# Editing a nanobody against a DUF3846 protein

Our target is the DUF3846 domain-containing protein from Mucilaginibacter sp. JRF.

Target sequence: MHLPKVITGILIDSTKKEINVIQVENTLRAICPLLDCKKIIELKLDGNTLCLDEQGLLDQSLDKKHFRFFEIQFKGNGLVLGKIKNGEFTNVSKSVAWVSERVTFL

Starting nanobody, numbered sequentially along the chain: QVQLQESGGGLVQPGGSLRLSCAASGDISLYLYNGWYRQSPGKQRELVATIISFRGLSHVYSVKGRFTISRENAKNAWYLQMNSLKPEDTGVYYCHARDRNFQHSWGQGTQVTVSS

A model of the two together, with the target as the first chain:
């Protein structure tokens, strides 16, 4: 039995209004709860990946807190991971400071 | 608010192709999300394809391999190329956009009919 690898990411927590480095198992089962969602959407982000609740991208009626990143509003939490290699996420290459400078909690 | 207008629909035989266009009244480089939905008679509107392209963020998705979405910022337009059309593809096709502030815009729809 193989255990999933743990990777480093940056969690944008819109409820707590915090941005933190986290360790997470590299599985959808571990990632989805961080985003409070059933399905994620993965946006390419300059050598990294922004993971979001898929519903939080499009559902105007979704009752979740917002954040703005690169002047775009998103509902719920965001998770910045590294770029995808061989079908798997990798460790984030951006710093908390880099992410924090580009996020506004709403 | 941006106004959206679809074009390129019509009657086509099975196996044929259509290219739908969505023209926007404003600068689409300000939109995060551009998409196509369709609604067949007696069914709910469903996602067909999406393209996300804004400030280095990107994503492309299409529900069928024979459908391809593309975006042309210089023309304030995005497209749906539909190949190998089947009667099941018959329906009204809507273009859709979401800007960076959660404002959605929808076109009025264009009819696609695949029939011999």

Every structure and outcome here is a computed prediction, and nothing has been measured.

## 1. Leu32Val, Leu57Thr, Arg100Asn and Gln103Asn

We begin with Leu32Val in CDR1, Leu57Thr in CDR2, and Arg100Asn and Gln103Asn in CDR3, and the modelled interface improves. Residue 100 trades a salt bridge with target Glu71 for a hydrogen bond to its backbone. Val32 still touches target Ile72, while Asn103 has no steady partner. As the pose shifts, the binder's Thr57 gives up target Leu43 and Leu45, and the binder's Phe54 takes them over. We cannot credit any one edit, so all four enter our baseline, the best design so far.

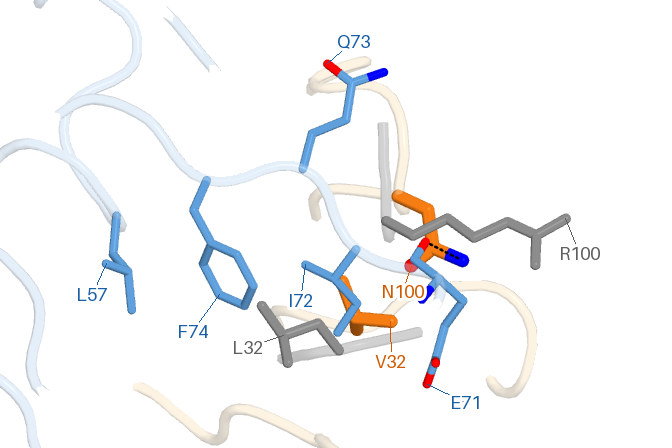
Arg100Asn and Leu32Val, with old side chains gray, new ones orange, and target residues, including Glu71 and Ile72, blue. Each close-up shows one of several predicted models, with close polar atoms joined by dashes; the discussion ignores those that don't recur across predictions.

## 2. Asn100Pro

With Asn100Pro in CDR3, computed binding holds about level. Asparagine bonded to the backbone of target Glu71; proline instead rests against target Ile72 and makes a backbone hydrogen bond with Gln73. The exchange looks roughly even, and we keep asparagine.

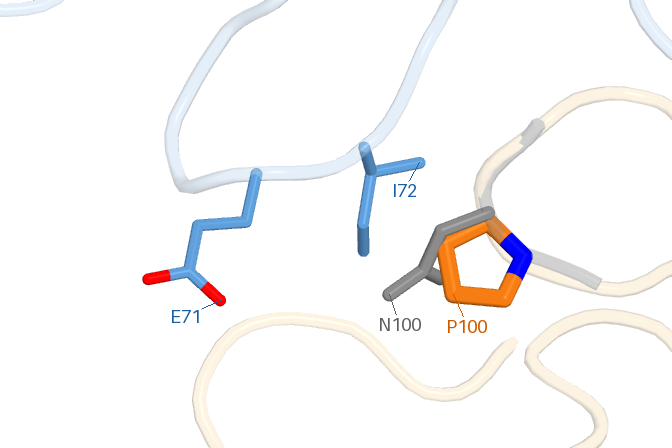
Asn100Pro beside target Glu71 and Ile72.

## 3. Tyr33Ile

Tyr33Ile, in CDR1, is predicted to boost binding. Tyrosine lay against target Leu57 and Leu58, whereas isoleucine only grazes Leu57. Elsewhere, the binder's His96 reaches target Leu58 and its Arg55 forms a salt bridge with target Glu71, though its Phe54 loses hydrophobic contacts. Perhaps removing the bulky ring lets other residues settle in. This mutant becomes the baseline.

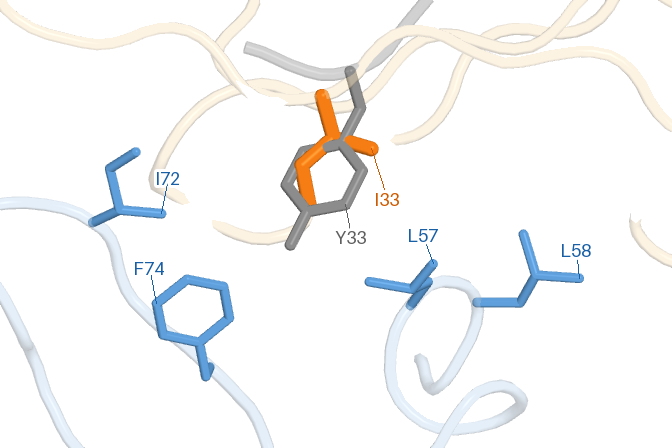
Tyr33Ile with target Leu57, Leu58, Ile72 and Phe74.

## 4. Ile52Thr

Next is Ile52Thr in CDR2, and computed binding goes down. Both side chains touch target Leu43, but threonine is smaller and brings a hydroxyl to a greasy surface, probably a poorer match. The salt bridge from binder Arg55 to target Glu71 also disappears. Isoleucine stays.

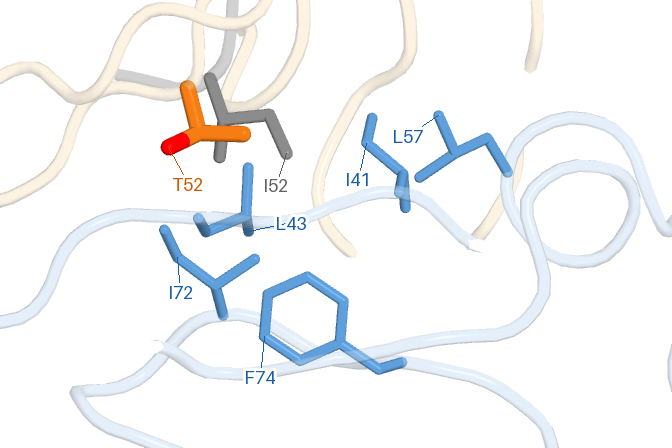
Ile52Thr among target Ile41, Leu43, Leu57 and Ile72.

## 5. Thr50Glu

When we make Thr50Glu in CDR2, the modelled interface deteriorates sharply. Threonine sat against target Leu57. Glutamate puts a negative charge close to target Glu54, and the binder's Leu47 loses its contact with that same residue. Repulsion between the acids is the likely cause, and the baseline stands.

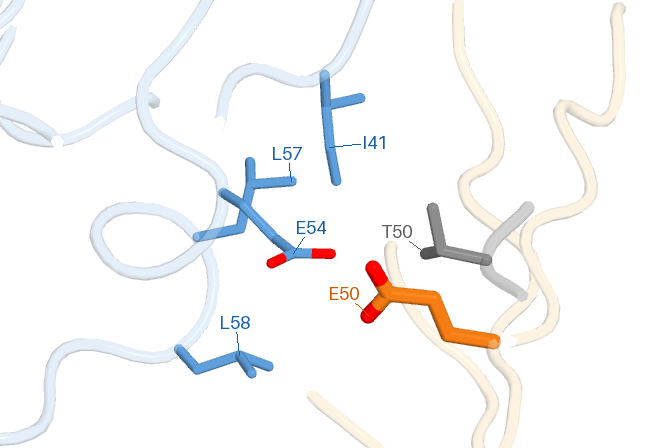
Thr50Glu near target Glu54, Leu57 and Leu58.

## 6. Ser29Thr

Ser29Thr, in CDR1, leaves computed binding essentially unchanged. Neither side chain has a lasting contact with the target, so an extra methyl group presumably matters little, although some contacts rearrange elsewhere. We keep serine.

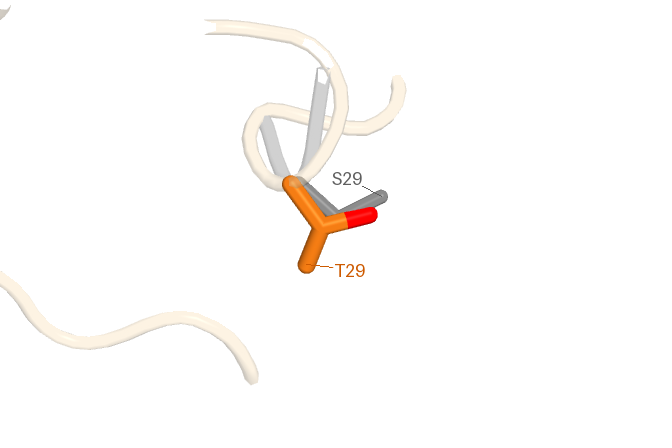
Ser29Thr, with no target residue near enough to be drawn.

## 7. Phe102Tyr

For Phe102Tyr in CDR3, the modelled interface is about as good as before. Phenylalanine lay against target His66, Gln73, Phe74 and Lys75. Tyrosine keeps most of these and adds hydrogen bonds to the backbone of target Gly56 and Lys75. Such bonds may only repay the cost of taking a hydroxyl out of water. The edit is not adopted.

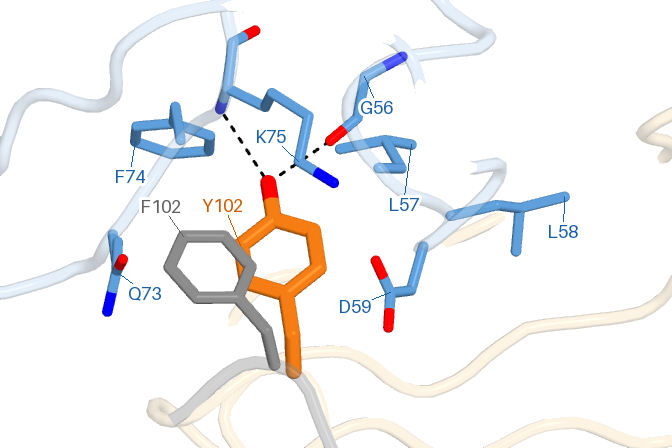
Phe102Tyr with target Gly56, Gln73, Phe74 and Lys75.

## 8. Arg98Lys

Now Arg98Lys, also in CDR3: computed binding goes up. Arginine donated a hydrogen bond to the backbone of target Gln73, while lysine merely brushes Gln73 and Ile72. But the pose shifts. Binder Val32 meets target Glu71, binder Ile33 meets target Ile72, and framework Leu47 makes a backbone hydrogen bond to target Gln55. Releasing the arginine's hold may allow a better overall fit, even though binder Arg55 loses its salt bridge to target Glu71. This is our new baseline.

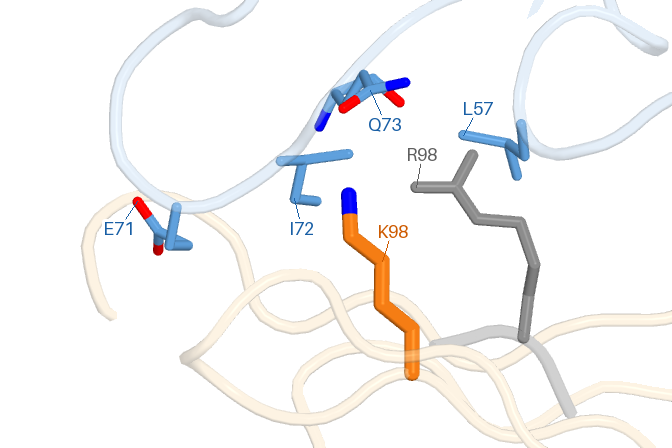
Arg98Lys near target Glu71, Ile72 and Gln73.

## 9. His59Asp

His59Asp, in CDR2, is predicted to diminish binding greatly. Histidine leaned on target Leu43 and hydrogen-bonded to the backbone of Lys44, along a strand. Aspartate touches only Lys44, and the contacts just gained by binder Val32, Ile33 and Leu47 vanish. Even beside a lysine, a carboxylate seems a poor substitute for a ring that can both cover a leucine and donate a hydrogen bond. Histidine stays.

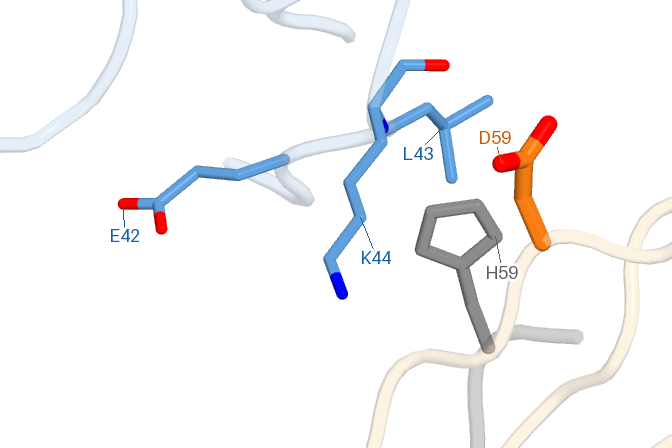
His59Asp alongside target Glu42, Leu43 and Lys44.

## 10. Ile52Arg

With Ile52Arg in CDR2, computed binding goes down steeply. In the baseline, isoleucine nestles against target Leu43 and Leu57. The mutant cannot be placed reliably, so we have no new contacts to read, but a long, charged side chain plausibly fits badly among leucines. We discard it.

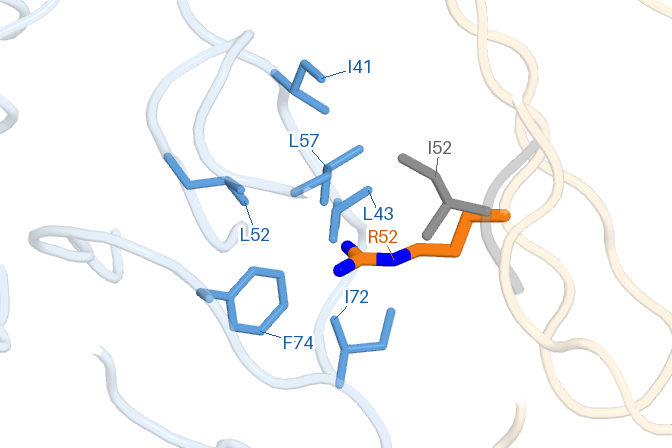
Ile52Arg, overlaid on the earlier design's pose, with target Ile41, Leu43 and Leu57.

## 11. Ile52Lys, Arg55Lys, Thr57Ser and Phe102Tyr

This mutant combines Ile52Lys, Arg55Lys and Thr57Ser in CDR2 with Phe102Tyr in CDR3, and the modelled interface deteriorates badly. No trustworthy pose emerges. In the baseline, binder Arg55 forms a salt bridge with target Asp46, Thr57 skims target Lys44, and Phe102 lies on target Arg68 and Ile72. A charge at binder position 52 is again a suspect, but we cannot separate the edits, and none is kept.

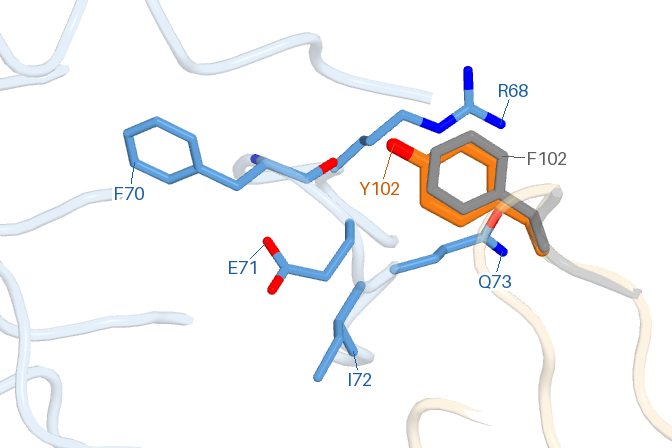
Phe102Tyr, superimposed on the earlier design's pose, near target Arg68, Glu71 and Ile72.

## 12. Phe54Tyr

Phe54Tyr, in CDR2, is predicted to diminish binding severely. The baseline's phenylalanine sits in a hydrophobic pocket made by target Leu43, Leu45, Leu50, Phe69, Phe70, Ile72 and Phe74. With tyrosine, the pose is too uncertain to interpret. We can infer that the pocket has little room for an added hydroxyl, or no partner for it. Phenylalanine remains.

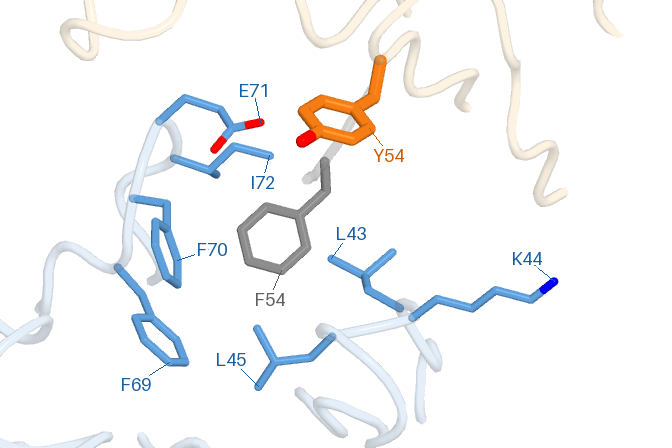
Phe54Tyr, placed on the earlier design's pose, among target Leu43, Leu45, Phe69 and Ile72.

## 13. Ile52Val

We try Ile52Val in CDR2, and computed binding goes down a long way. Valine still touches target Leu43 and Leu57, so its own contacts do not explain the drop. Elsewhere, binder Ile33 loses target Ile72, binder Phe54 loses target Phe69, and binder Leu47 loses its bond to target Gln55. Isoleucine's exact shape may help seat the whole interface, and we retain it.

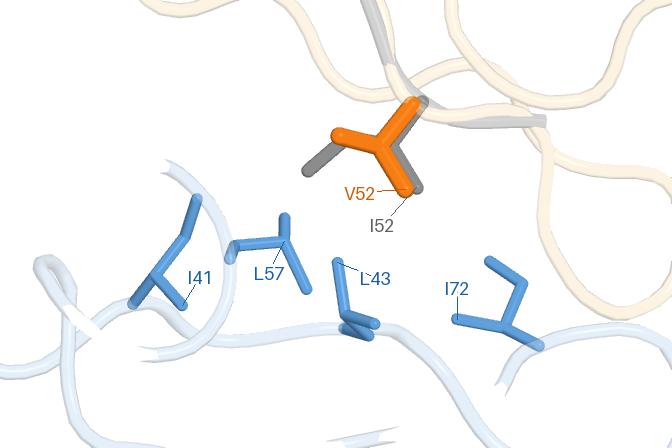
Ile52Val with target Ile41, Leu43, Leu57 and Ile72.

## 14. Val32Asn, Ile52Leu, Phe102Leu and His104Phe

Here Val32Asn in CDR1 and Ile52Leu in CDR2 join Phe102Leu and His104Phe in CDR3; the modelled interface deteriorates markedly. Leu52 keeps the old hydrophobic contacts and adds target Ile41, but the pose moves. Residue 32 slides from target Glu71 to Ile72, residue 102 leaves target Arg68 and Ile72 for His66, Gln73 and Lys75, and residue 104 swaps target Leu58 for Gln60. Binder Leu47 also lets go of target Glu54 and Gln55. The blame cannot be assigned to one edit, and the baseline holds.

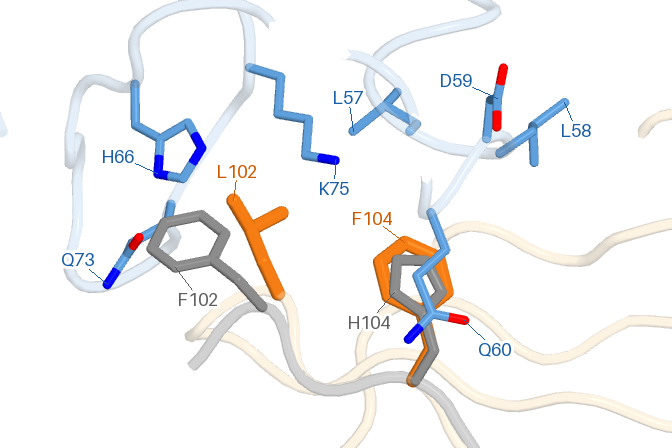
Phe102Leu and His104Phe, with the old binder overlaid on the new pose, near target Leu58, Gln60, His66 and Gln73.

## 15. Phe54Trp

Phe54Trp, in CDR2, is predicted to diminish binding substantially. Tryptophan touches the same pocket residues as phenylalanine did, yet binder Val32, Ile33 and Leu47 lose their contacts with target Glu71, Ile72 and Gln55, respectively. The larger ring may prop the surfaces apart, which, as with tyrosine, suggests a pocket with little space to spare. We leave the edit behind.

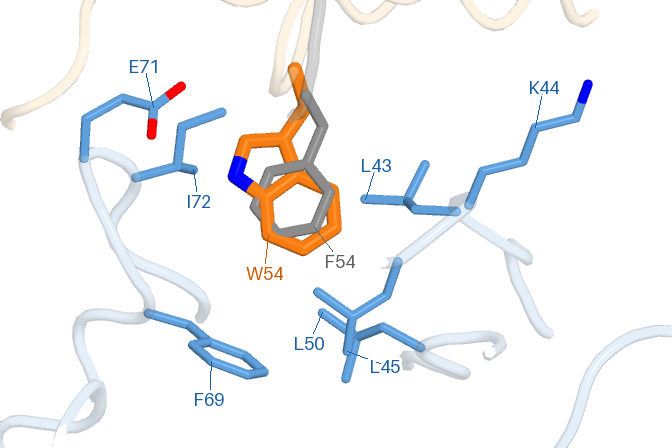
Phe54Trp among target Leu43, Leu45, Leu50, Phe69 and Ile72.

## 16. Val32Gln, Ile52Gly, Phe54Ile and His59Gln

Take Val32Gln in CDR1 together with Ile52Gly, Phe54Ile and His59Gln in CDR2, and computed binding goes down heavily. In a shifted pose, Gln32 moves from target Glu71 to Ile72. Gly52 has no side chain to offer the target's leucines, Ile54 retains only target Phe70, and Gln59 hardly reaches target Lys44. New framework hydrogen bonds to the target's backbone apparently cannot replace so much hydrophobic contact, though the individual effects are unknown. We keep none of these edits.

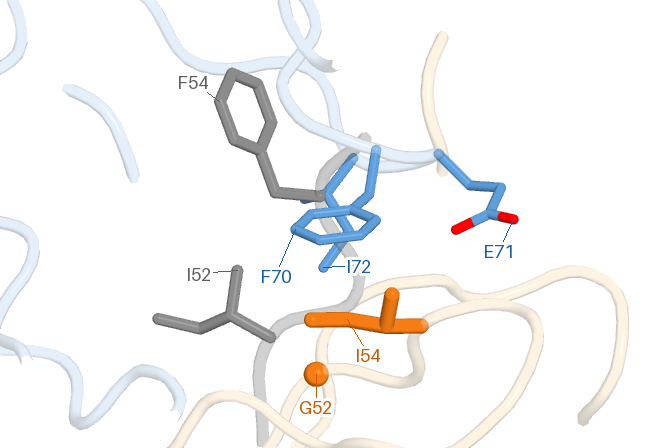
Phe54Ile and Ile52Gly, with the old binder superimposed on the new pose, beside target Phe70, Glu71 and Ile72.

## 17. Thr50Asp, Ile52Leu, Ser53Ile and Arg55Lys

Thr50Asp, Ile52Leu, Ser53Ile and Arg55Lys all fall in CDR2, and with them the modelled interface deteriorates drastically. The mutant finds no dependable placement. Asp50 might repel target Glu54, as glutamate appeared to. Ile53 adds bulk where serine just skirted target Glu71 and Ile72, Leu52 reshapes a sensitive position, and Lys55 may not reproduce arginine's salt bridge to target Asp46. These remain untested guesses, and the baseline is unchanged.

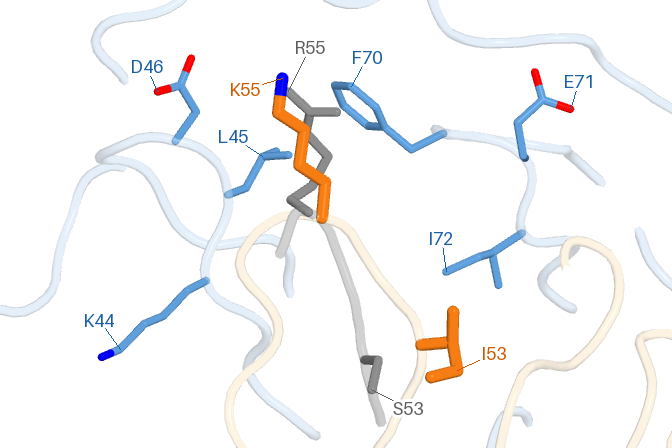
Arg55Lys and Ser53Ile near target Leu45, Asp46, Phe70 and Glu71.

## 18. Ile52Trp

Ile52Trp, in CDR2, is predicted to diminish binding by a wide margin. Tryptophan keeps target Leu43, leaves Leu57, reaches Leu45, Ile72 and Phe74, and bonds to the backbone of Lys44. But the pose shifts, pulling binder Val32, Ile33 and Leu47 off target Glu71, Ile72 and Glu54. The big ring seems to gain its contacts at the expense of the wider fit, so isoleucine stays.

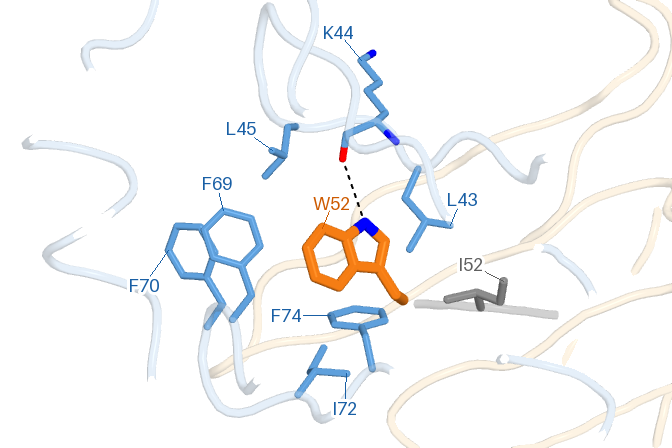
Ile52Trp with target Leu43, Lys44, Leu45, Ile72 and Phe74.

## The resulting design

The best design overall is mutant 8, carrying Leu32Val, Tyr33Ile, Leu57Thr, Arg98Lys, Arg100Asn and Gln103Asn. Its interface is modelled with confidence, and its predicted binding is far better than the starting nanobody's.

Its sequence: QVQLQESGGGLVQPGGSLRLSCAASGDISLYVINGWYRQSPGKQRELVATIISFRGTSHVYSVKGRFTISRENAKNAWYLQMNSLKPEDTGVYYCHAKDNNFNHSWGQGTQVTVSS

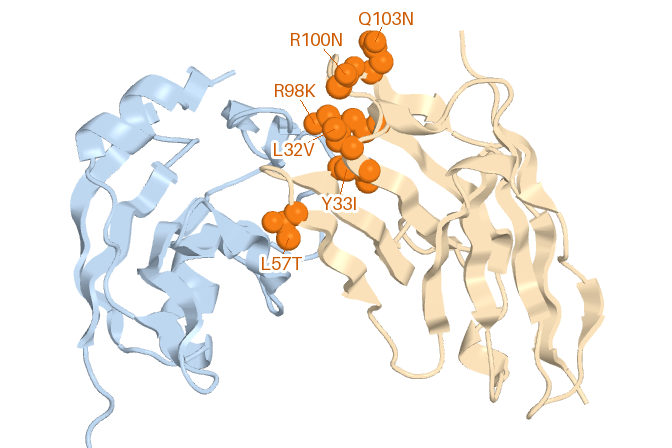
The whole final complex, with the target pale blue, the binder pale orange, and side chains that differ from the start as orange spheres.

## What this target wants from a binder

The predictions favor a closely fitted hydrophobic core in CDR2: phenylalanine at binder position 54, in the pocket around target Leu43, Leu45 and Phe69, and isoleucine at 52, against target Leu43 and Leu57. Every replacement tried at either position fared worse, alone or in combination.

Around that core, they favor histidine at binder position 59, bonding to the backbone of target Lys44. Binder Arg55 pairs with target Asp46, although it was never edited alone. Isoleucine beats tyrosine at binder position 33, and lysine beats arginine at 98, apparently by letting other residues settle. The framework contributes too, with Leu47 and Tyr61 at target Glu54, and Tyr37 and Trp106 at target Leu58. Binder positions 29, 100 and 102 tolerated the single edits tried, on earlier baselines.

What the predictions disfavor is an acid at binder position 50 or 59, a change of size or polarity at 52 or 54, and extra local contacts that cost the fit of the whole interface.